The target surface that this binder covers is a patch of nonpolar side chains, drawn from strands, loops and a helix, with charged residues around its rim. It belongs to a DUF3786 domain-containing protein from Bacteroidales, and the binder is a 94-residue minibinder. All structures and binding changes described here are a computational model's predictions, not observations.

Target sequence: MNLDEDIKRYLPQYLSAAELGLLKEELAKFTEYGTRDAIYTIALNGANYFLQGDGICKMPYLNFPNTDVHLVDAILMSNTCDMSTENKRLNKCRILYAPIIRYDKYAAMLEKSSIPATRIVNHLEDIKAQKVSQILYLPKGGKMDYEGIVFFDRAISLPLTSEIVESKCADKLFTLSNFGLYLFLLKMSIHFTRIQERINRTTGEDLGVKS

Starting binder: GKVFELELPSFSLELDENGNFKVKVNDPDIDLDKLLLAYFAISIFADKYKKVSSDRKEEMIREFEEIMRALDESDEDDYSEFNRLFEEFLREFR

Modelled complex:
């Protein structure tokens, strides 16, 4: 994955040239040094509300086909702060979030597999460098005392208002910095909008490059 | 000791004095949203119950039980009454 190319492809229209430059600088610092201060902020520690990308504990989760419910640490994917518009929606409000998985548990699971050790090490290093598009790496920070990963395809939703979620402000684990939010949005955009097959959807012709 | 037990057609709830809770499925066709909301609600209740003054604990339990009855009675795709009541509860027992 080439981050410069992926930014141009997936986020080109929402950043000024200055913002894009800052994003690239922070990505380079993060991938080179892995500093947790680059992804989180303390500027909103007193806030009585949640923002997209906030970490929150004690959210219910179920991983099909397993029907056991757990309370997990999660990252908020939807905007939960806009309750003033409830009466104008035709569809009912739902809060979207994904579980934060412990990095060490994921690594241990891979080490128990038949996958060669060098491939596991390279994969885990790529995760920490934010090079794996479907996985967001979350270093220790805020109230989260472990390294986490998020798989974007493990999101679930609940029919809750933002006021109810906001009652859990004591359960907030972290708030993303501007860089953290842009990284989160970039990776979600890559995961959900990437066009790889190059199939002509008018004709059905496969225009992809053979690999 | 137990703080309360509540048995409803879709699910049952238990909470002990240590803040441990259980949710038991009574209806095998229970809506998944309802089950997840039951877990969500009792986890919040358990945290707030520990912090409420002793003279309000009985009232808090009675109000929570009414909210859980509203959840149990909710139709699929319509949890608005549960949300309304739970918002009021959370404002009352900050």
């Amino acid at each position: 994955m080439n981050l410069d190319e992926d930014i141009k492809r997936y986020l080109p229209q929402y950043l000024s040239a200055a913002e894009l430059g800052l994003l690239k600088e922070e990505l380079a610092k993060f991938t080179e040094y892995g500093t947790r201060d680059a992804i989180y902020t303390i500027a909103l520690n007193g806030a009585n509300y949640f923002l997209q990308g906030d970490g929150i504990c004690k959210m219910p989760y179920l991983n099909f086909p397993n029907t056991d419910v757990h309370l997990v640490d999660a990252i908020l994917m939807s905007n939960t702060c806009d309750m003033s518009t409830e009466n104008k929606r035709l569809n009912k409000c739902r809060i979207l979030y994904a579980p934060i998985i412990r990095y060490d548990k994921y690594a241990a699971m891979l080490e128990k597999s038949s996958i060669p050790a060098t491939r596991i090490v390279n994969h885990l290093e790529d995760i920490k460098a934010q090079k794996v598009s479907q996985i967001l790496y979350l270093p220790k920070g805020g109230k989260m005392d472990y390294e986490g990963i998020v798989f974007f395809d493990r999101a679930i939703s609940l029919p809750l208002t933002s006021e109810i979620v906001e009652s859990k402000c004591a359960d907030k684990l972290f708030t993303l910095s501007n860089f953290g939010l842009y990284l989160f949005l970039l990776k979600m955009s890559i995961h959900f909008t990437r066009i790889q097959e190059r199939i002509n959807r008018t004709t059905g012709e496969d225009l992809g490059v053979k690999s | 000791g137990k703080v309360f037990e509540l048995e409803l057609p879709s699910f049952s709830l238990e909470l002990d004095e240590n803040g441990n809770f259980k949710v038991k499925v009574n209806d095998p066709d229970i809506d998944l949203d309802k089950l997840l909301l039951a877990y969500f609600a009792i986890s919040i209740f358990a945290d707030k119950y520990k912090k409420v003054s002793s003279d309000r604990k009985e009232e808090m339990i009675r109000e929570f039980e009414e909210i859980m009855r509203a959840l149990d009675e909710s139709d699929e795709d319509d949890y608005s009454e549960f949300n309304r009541l739970f918002e009021e509860f959370l404002r009352e027992f900050r």

The binder's first helix lays L32, L35, L36, L37, Y39 and F40 across the target surface around P60, L62, V69 and L158 to L160. On the same helix, D33 and D47 form salt bridges with target R94 and K58. The binder's third helix gathers N83, F86, E87 and L90 around target I164. Each variant is made from, and compared with, the best design so far, called the parent.

The first substitution in the binder, L90N, is predicted to destabilize the complex greatly. The leucine rests against target I164 and S167, whereas the variant cannot be placed on the target with confidence. Asparagine's polar amide is probably a poor partner for an isoleucine side chain.

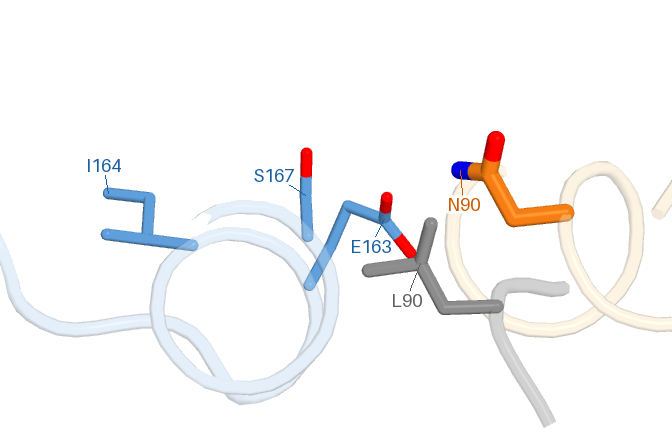
L90N beside target E163, I164 and S167, with the old side chain gray, the new one orange and target residues blue. The close-ups each come from a single predicted structure, whose polar contacts are dashed; only those that persist from model to model count as bonds in the text.

Combining F21E, D47Y and F82M is also predicted to destabilize the complex severely. In the parent, F21 on the third strand meets target L71, D47 pairs with target K58, and F82 grazes target L160. The variant has no reliable bound structure. A charge at a nonpolar contact and a lost salt bridge are both plausible costs, but their effects cannot be separated.

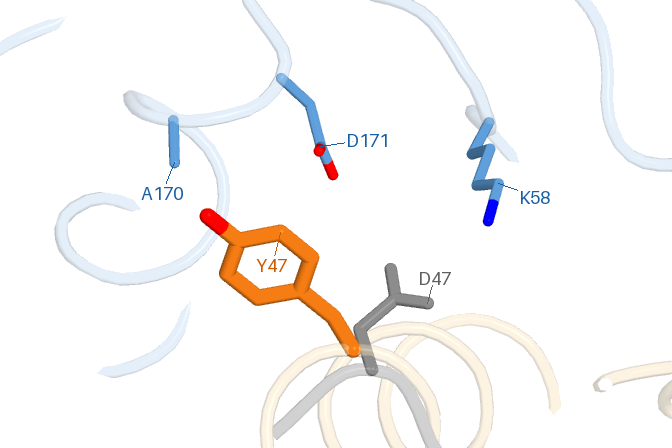
D47Y with target K58, A170 and D171.

With K48Y, S74A and F86L, predicted stability is about unchanged, and the parent stays. Either residue at binder position 48 only brushes target S167, and loop position 74 makes no lasting contact. L86 keeps the contact with target I164, suggesting that a ring is not essential there, while binder I44 loses touch with target K168.

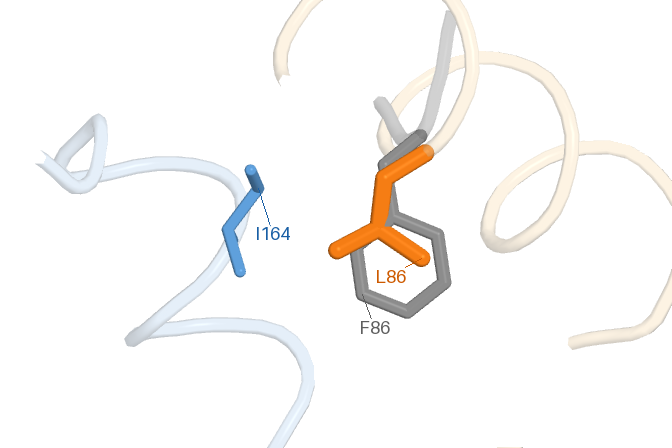
F86L next to target I164.

L90F is predicted to destabilize the complex sharply. Leucine's fit against target I164 and S167 gives way to an uncertain binding arrangement. Since both asparagine and phenylalanine fare badly, this site seems to need a particular size and shape as well as nonpolar character.

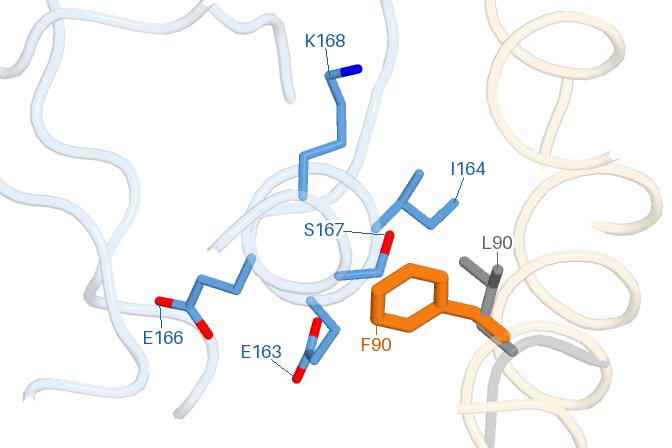
L90F overlaid on the parent's pose, near target I164, S167 and K168.

A variant carrying D33L, F40M and I44V is predicted to destabilize the complex heavily. All three substitutions lie on the first helix, where D33 pairs with target R94, F40 nestles among target M59, P60, L160, I164 and K168, and I44 also meets that lysine. Without a dependable pose or separate substitutions, the loss cannot be assigned to any one of them.

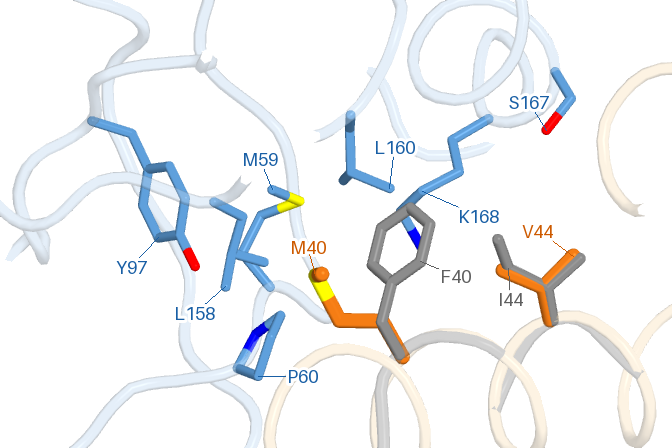
F40M and I44V overlaid on the parent's pose, among target M59, P60, L160 and K168.

L36I brings a large predicted destabilization. The leucine lies against target P60, V69 and L158, and the variant finds no convincing placement. Isoleucine has the same atoms but branches nearer the backbone, which may keep it from filling the same space and also suits a helix less well.

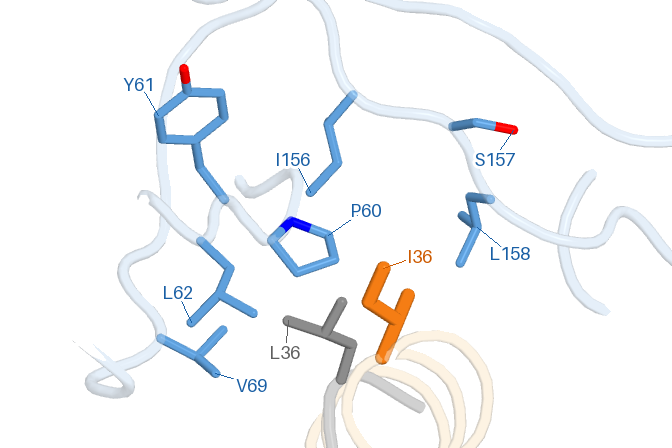
L36I amid target P60, L62, V69 and L158.

Together, D33E, S80D and N83L are predicted to stabilize the complex, and this variant becomes the parent. E33 keeps the salt bridge to target R94 but leaves target P159. On the third helix, D80 forms a salt bridge with target K92, where serine had no steady partner. L83 trades a hydrogen bond to the backbone of target P159, and contacts with target T161 and I164, for packing against that proline. Binder L36 also gains target Y61, and binder R91 reaches target E163. The new charge pair is an attractive explanation, but the gain belongs to the set.

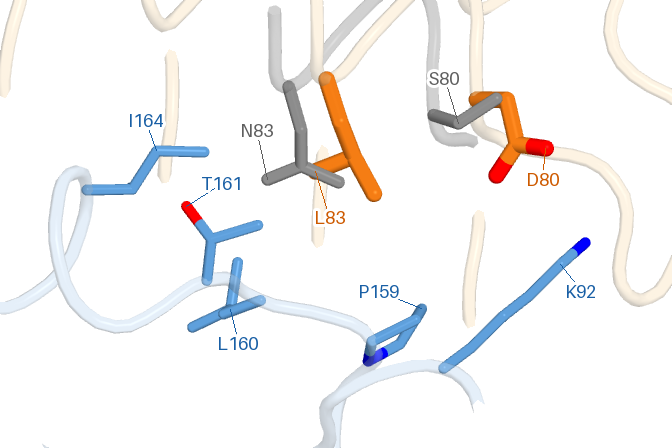
N83L and S80D with target K92, P159, T161 and I164.

L35K is predicted to stabilize the complex further and is carried forward. On the first helix, the lysine retains leucine's contact with target V69 and adds a hydrogen bond to the backbone of target T67. Its hydrocarbon stem and polar tip seem well matched to a spot where nonpolar surface adjoins loop backbone. Nearby, binder L36 gains target I156, while binder L37 eases away from target P159.

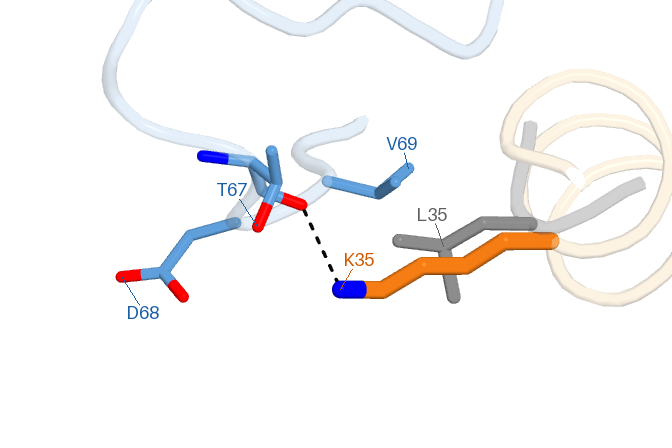
L35K beside target T67, D68 and V69.

F40M alone leaves predicted stability much the same and is not adopted. Methionine keeps the ring's contacts with target M59, P60, L160 and K168, though not I164. A salt bridge appears between binder R94 and target E163 as one between binder D78 and target K92 disappears. A flexible nonpolar chain apparently serves here, which points to D33L or I44V in the earlier triple substitution, although the parent has since changed.

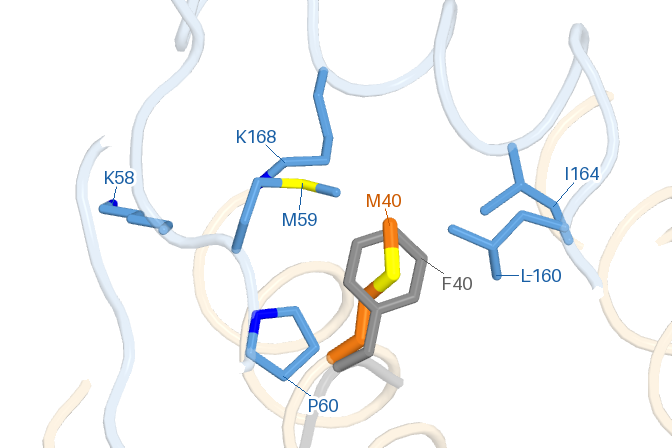
F40M among target M59, P60, L160, I164 and K168.

The substitution K35T is predicted to destabilize the complex. Threonine still touches target V69, but the hydrogen bond to target T67 is gone, and new contacts from binder E33 and L37 to target P159 do not compensate. Both leucine and threonine lack that bond, supporting the idea that lysine's reach and polar tip matter.

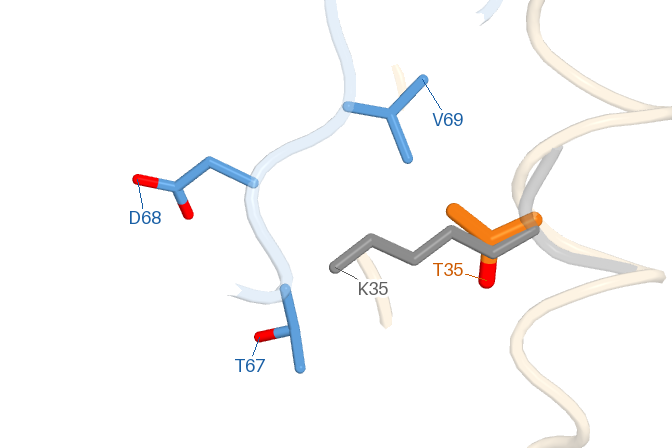
K35T alongside target T67, D68 and V69.

Made in the current parent, L36I is again predicted to destabilize the complex, though less drastically. Isoleucine holds on to target P60, L62 and L158 but loses Y61, V69 and I156. Binder S43 replaces F21 against target L71, and binder F40 loses target I164. Leucine's shape appears to span this site more fully.

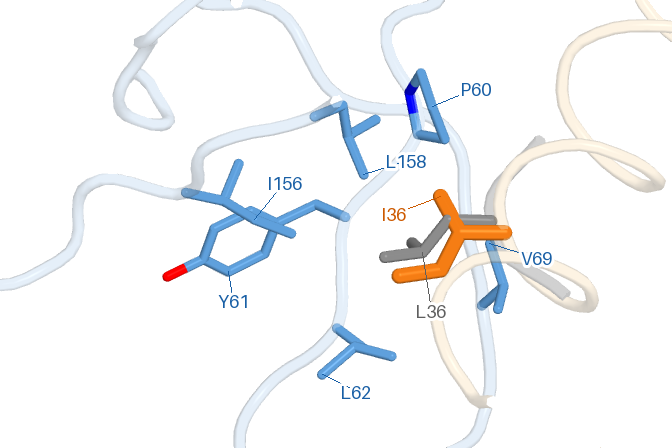
L36I with target P60, Y61, L62, V69, I156 and L158.

E87N, on the third helix, is predicted to destabilize the complex. Asparagine preserves the hydrogen bond to target T161 and the contacts with target E163 and I164, and it removes a negative charge close to E163. It no longer packs against T161, however. Glutamate's extra length may be worth more than the repulsion costs, though the contacts explain this only partly.

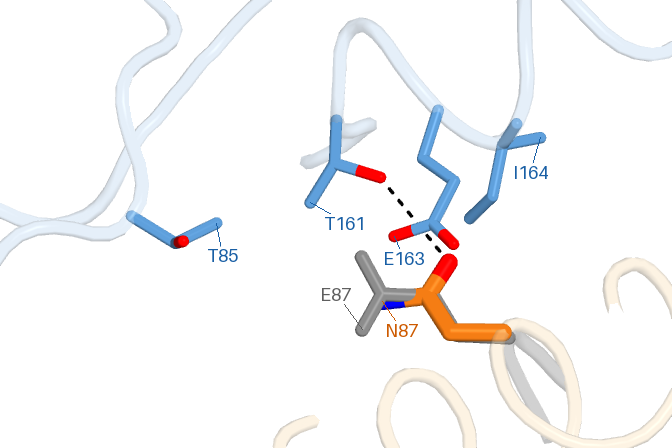
E87N near target T161, E163 and I164.

Y39W is predicted to neither stabilize nor destabilize the complex appreciably, so tyrosine stays. The larger ring keeps target V69 and extends to target L71, and binder K35 gains a hydrogen bond to target T67. Why these additions bring no benefit is not evident from the contacts.

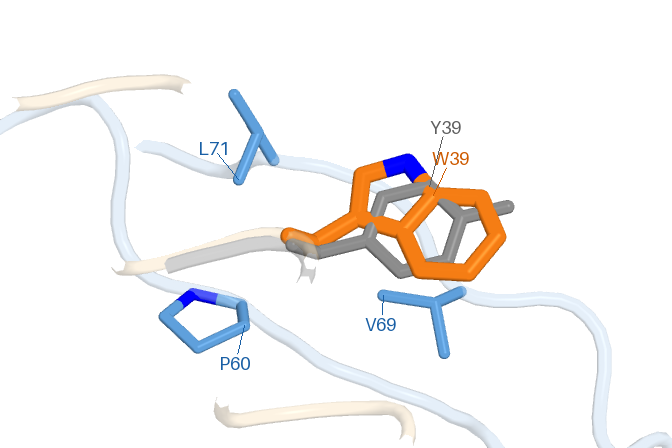
Y39W beside target P60, V69 and L71.

Reversing a charge with E33K is predicted to destabilize the complex strongly. The salt bridge to target R94 vanishes, and the lysine lies against target L158 and P159. Among other shifts, binder D47 switches partners from target K58 to K168. The likely cost is a positive charge where the target's arginine favors a negative one.

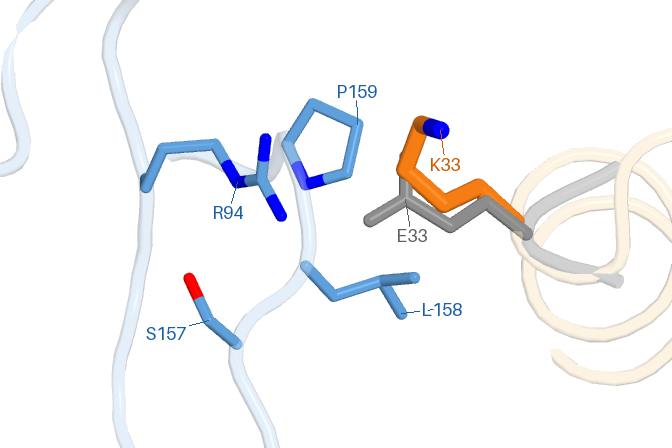
E33K with target R94, L158 and P159.

For L83R, the prediction is a large destabilization. In this parent the leucine only skims target P159 and I164, whereas arginine presses on I164 and hydrogen-bonds to the backbone of target C93. Binder L37 gains target L160, and binder E87 loses its packing against target T161. These contacts do not account for so large a loss; a positive charge near target K92 may contribute.

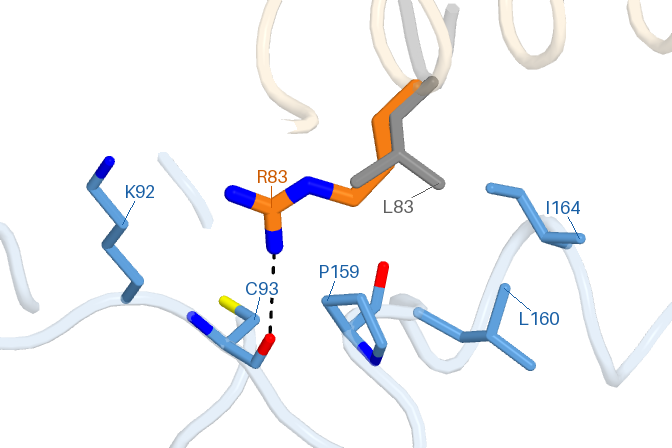
L83R near target K92, C93, P159 and I164.

L37I makes essentially no difference to predicted stability and is not kept. The leucine lies at the fringe of target L158, P159 and L160, and isoleucine settles against P159. The swap that is costly at binder position 36 is tolerated next door, probably because this side chain is only loosely engaged.

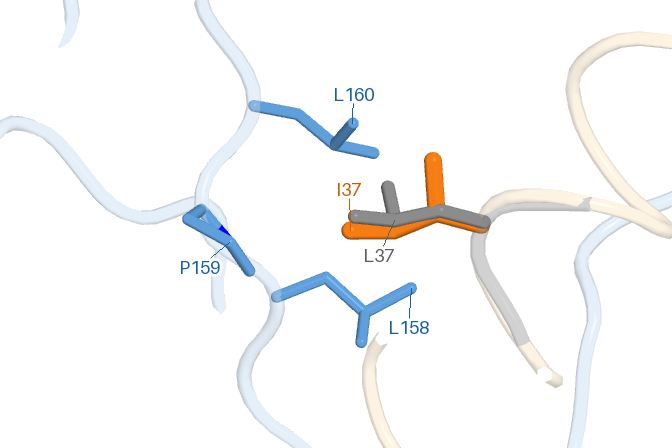
L37I alongside target L158, P159 and L160.

The combination of F21L, L83Y and R91L is predicted to destabilize the complex. L21 no longer reaches target L71, and L91 touches target E163 without arginine's salt bridge, although binder R94 supplies another. Y83 makes fuller contact than leucine, meeting target K92, T161 and I164. Meanwhile binder D78 loses its salt bridge to target K92, and binder E87 and L90 lose target I164 and S167, respectively. The tyrosine may disturb its neighbors, but no single cause is isolated.

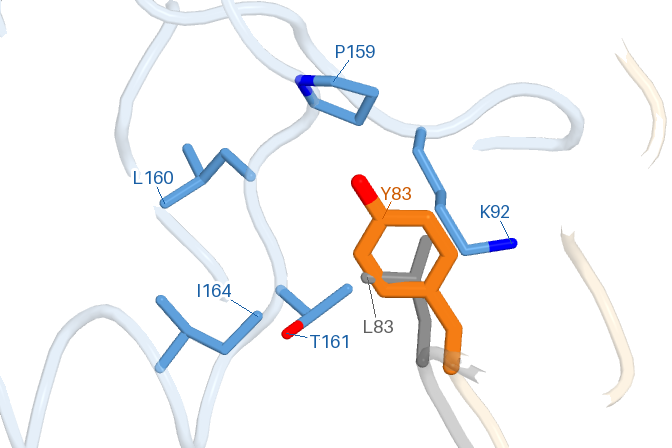
L83Y with target K92, P159, T161 and I164.

Shortening a side chain with L36V is predicted to destabilize the complex. Valine retains target P60 and L158 but gives up Y61, L62, V69 and I156, while binder S43 picks up target L71. Like isoleucine, it branches close to the backbone and seems unable to match leucine's reach.

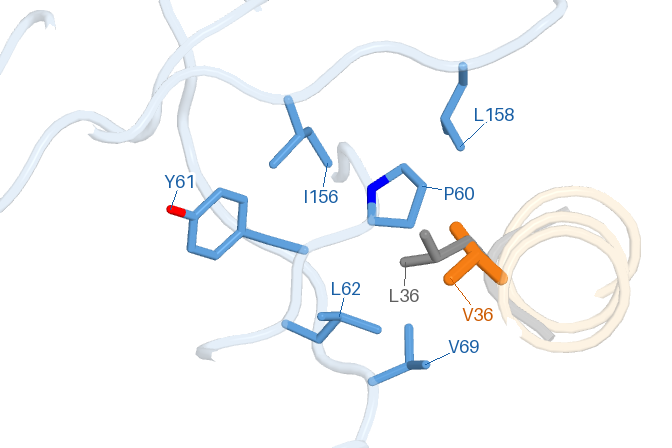
L36V amid target P60, Y61, L62, V69, I156 and L158.

The best design overall carries D33E, L35K, S80D and N83L. It is predicted to form a far more stable complex than the starting binder, and its interface is modelled with confidence.

Final binder: GKVFELELPSFSLELDENGNFKVKVNDPDIDLEKKLLAYFAISIFADKYKKVSSDRKEEMIREFEEIMRALDESDEDDYDEFLRLFEEFLREFR

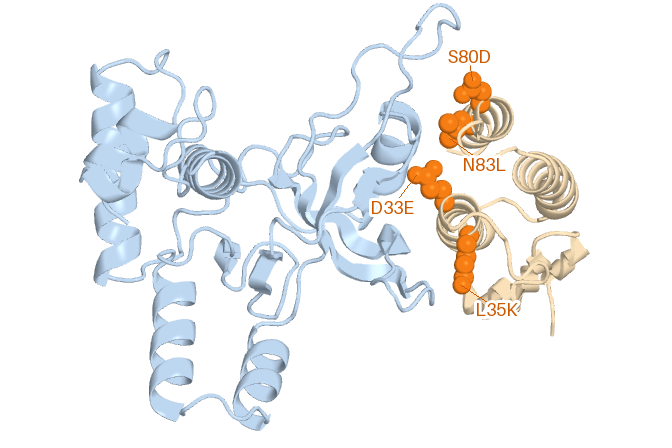
The whole final complex, with the target pale blue, the binder pale orange and side chains that differ from the start as orange spheres.

Against this target, the predictions favor a closely fitted nonpolar center. Binder position 36 prefers leucine to isoleucine or valine in the site around target P60, V69 and L158, and position 90 prefers leucine to asparagine or phenylalanine against target I164. Binder position 40 accepts phenylalanine or methionine, position 39 tyrosine or tryptophan, and position 37 leucine or isoleucine.

At the rim, the predictions favor lysine at binder position 35, reaching the backbone of target T67, an acidic residue at position 33 facing target R94, and glutamate over asparagine at position 87 beside target T161. Binder D80, facing target K92, and binder L83 belong to the favored design, though they enter only as part of a group. The changes to avoid are positive charges at binder positions 33 and 83 and the reshaping of the leucines at 36 and 90. Added contacts alone do not ensure a gain in predicted stability.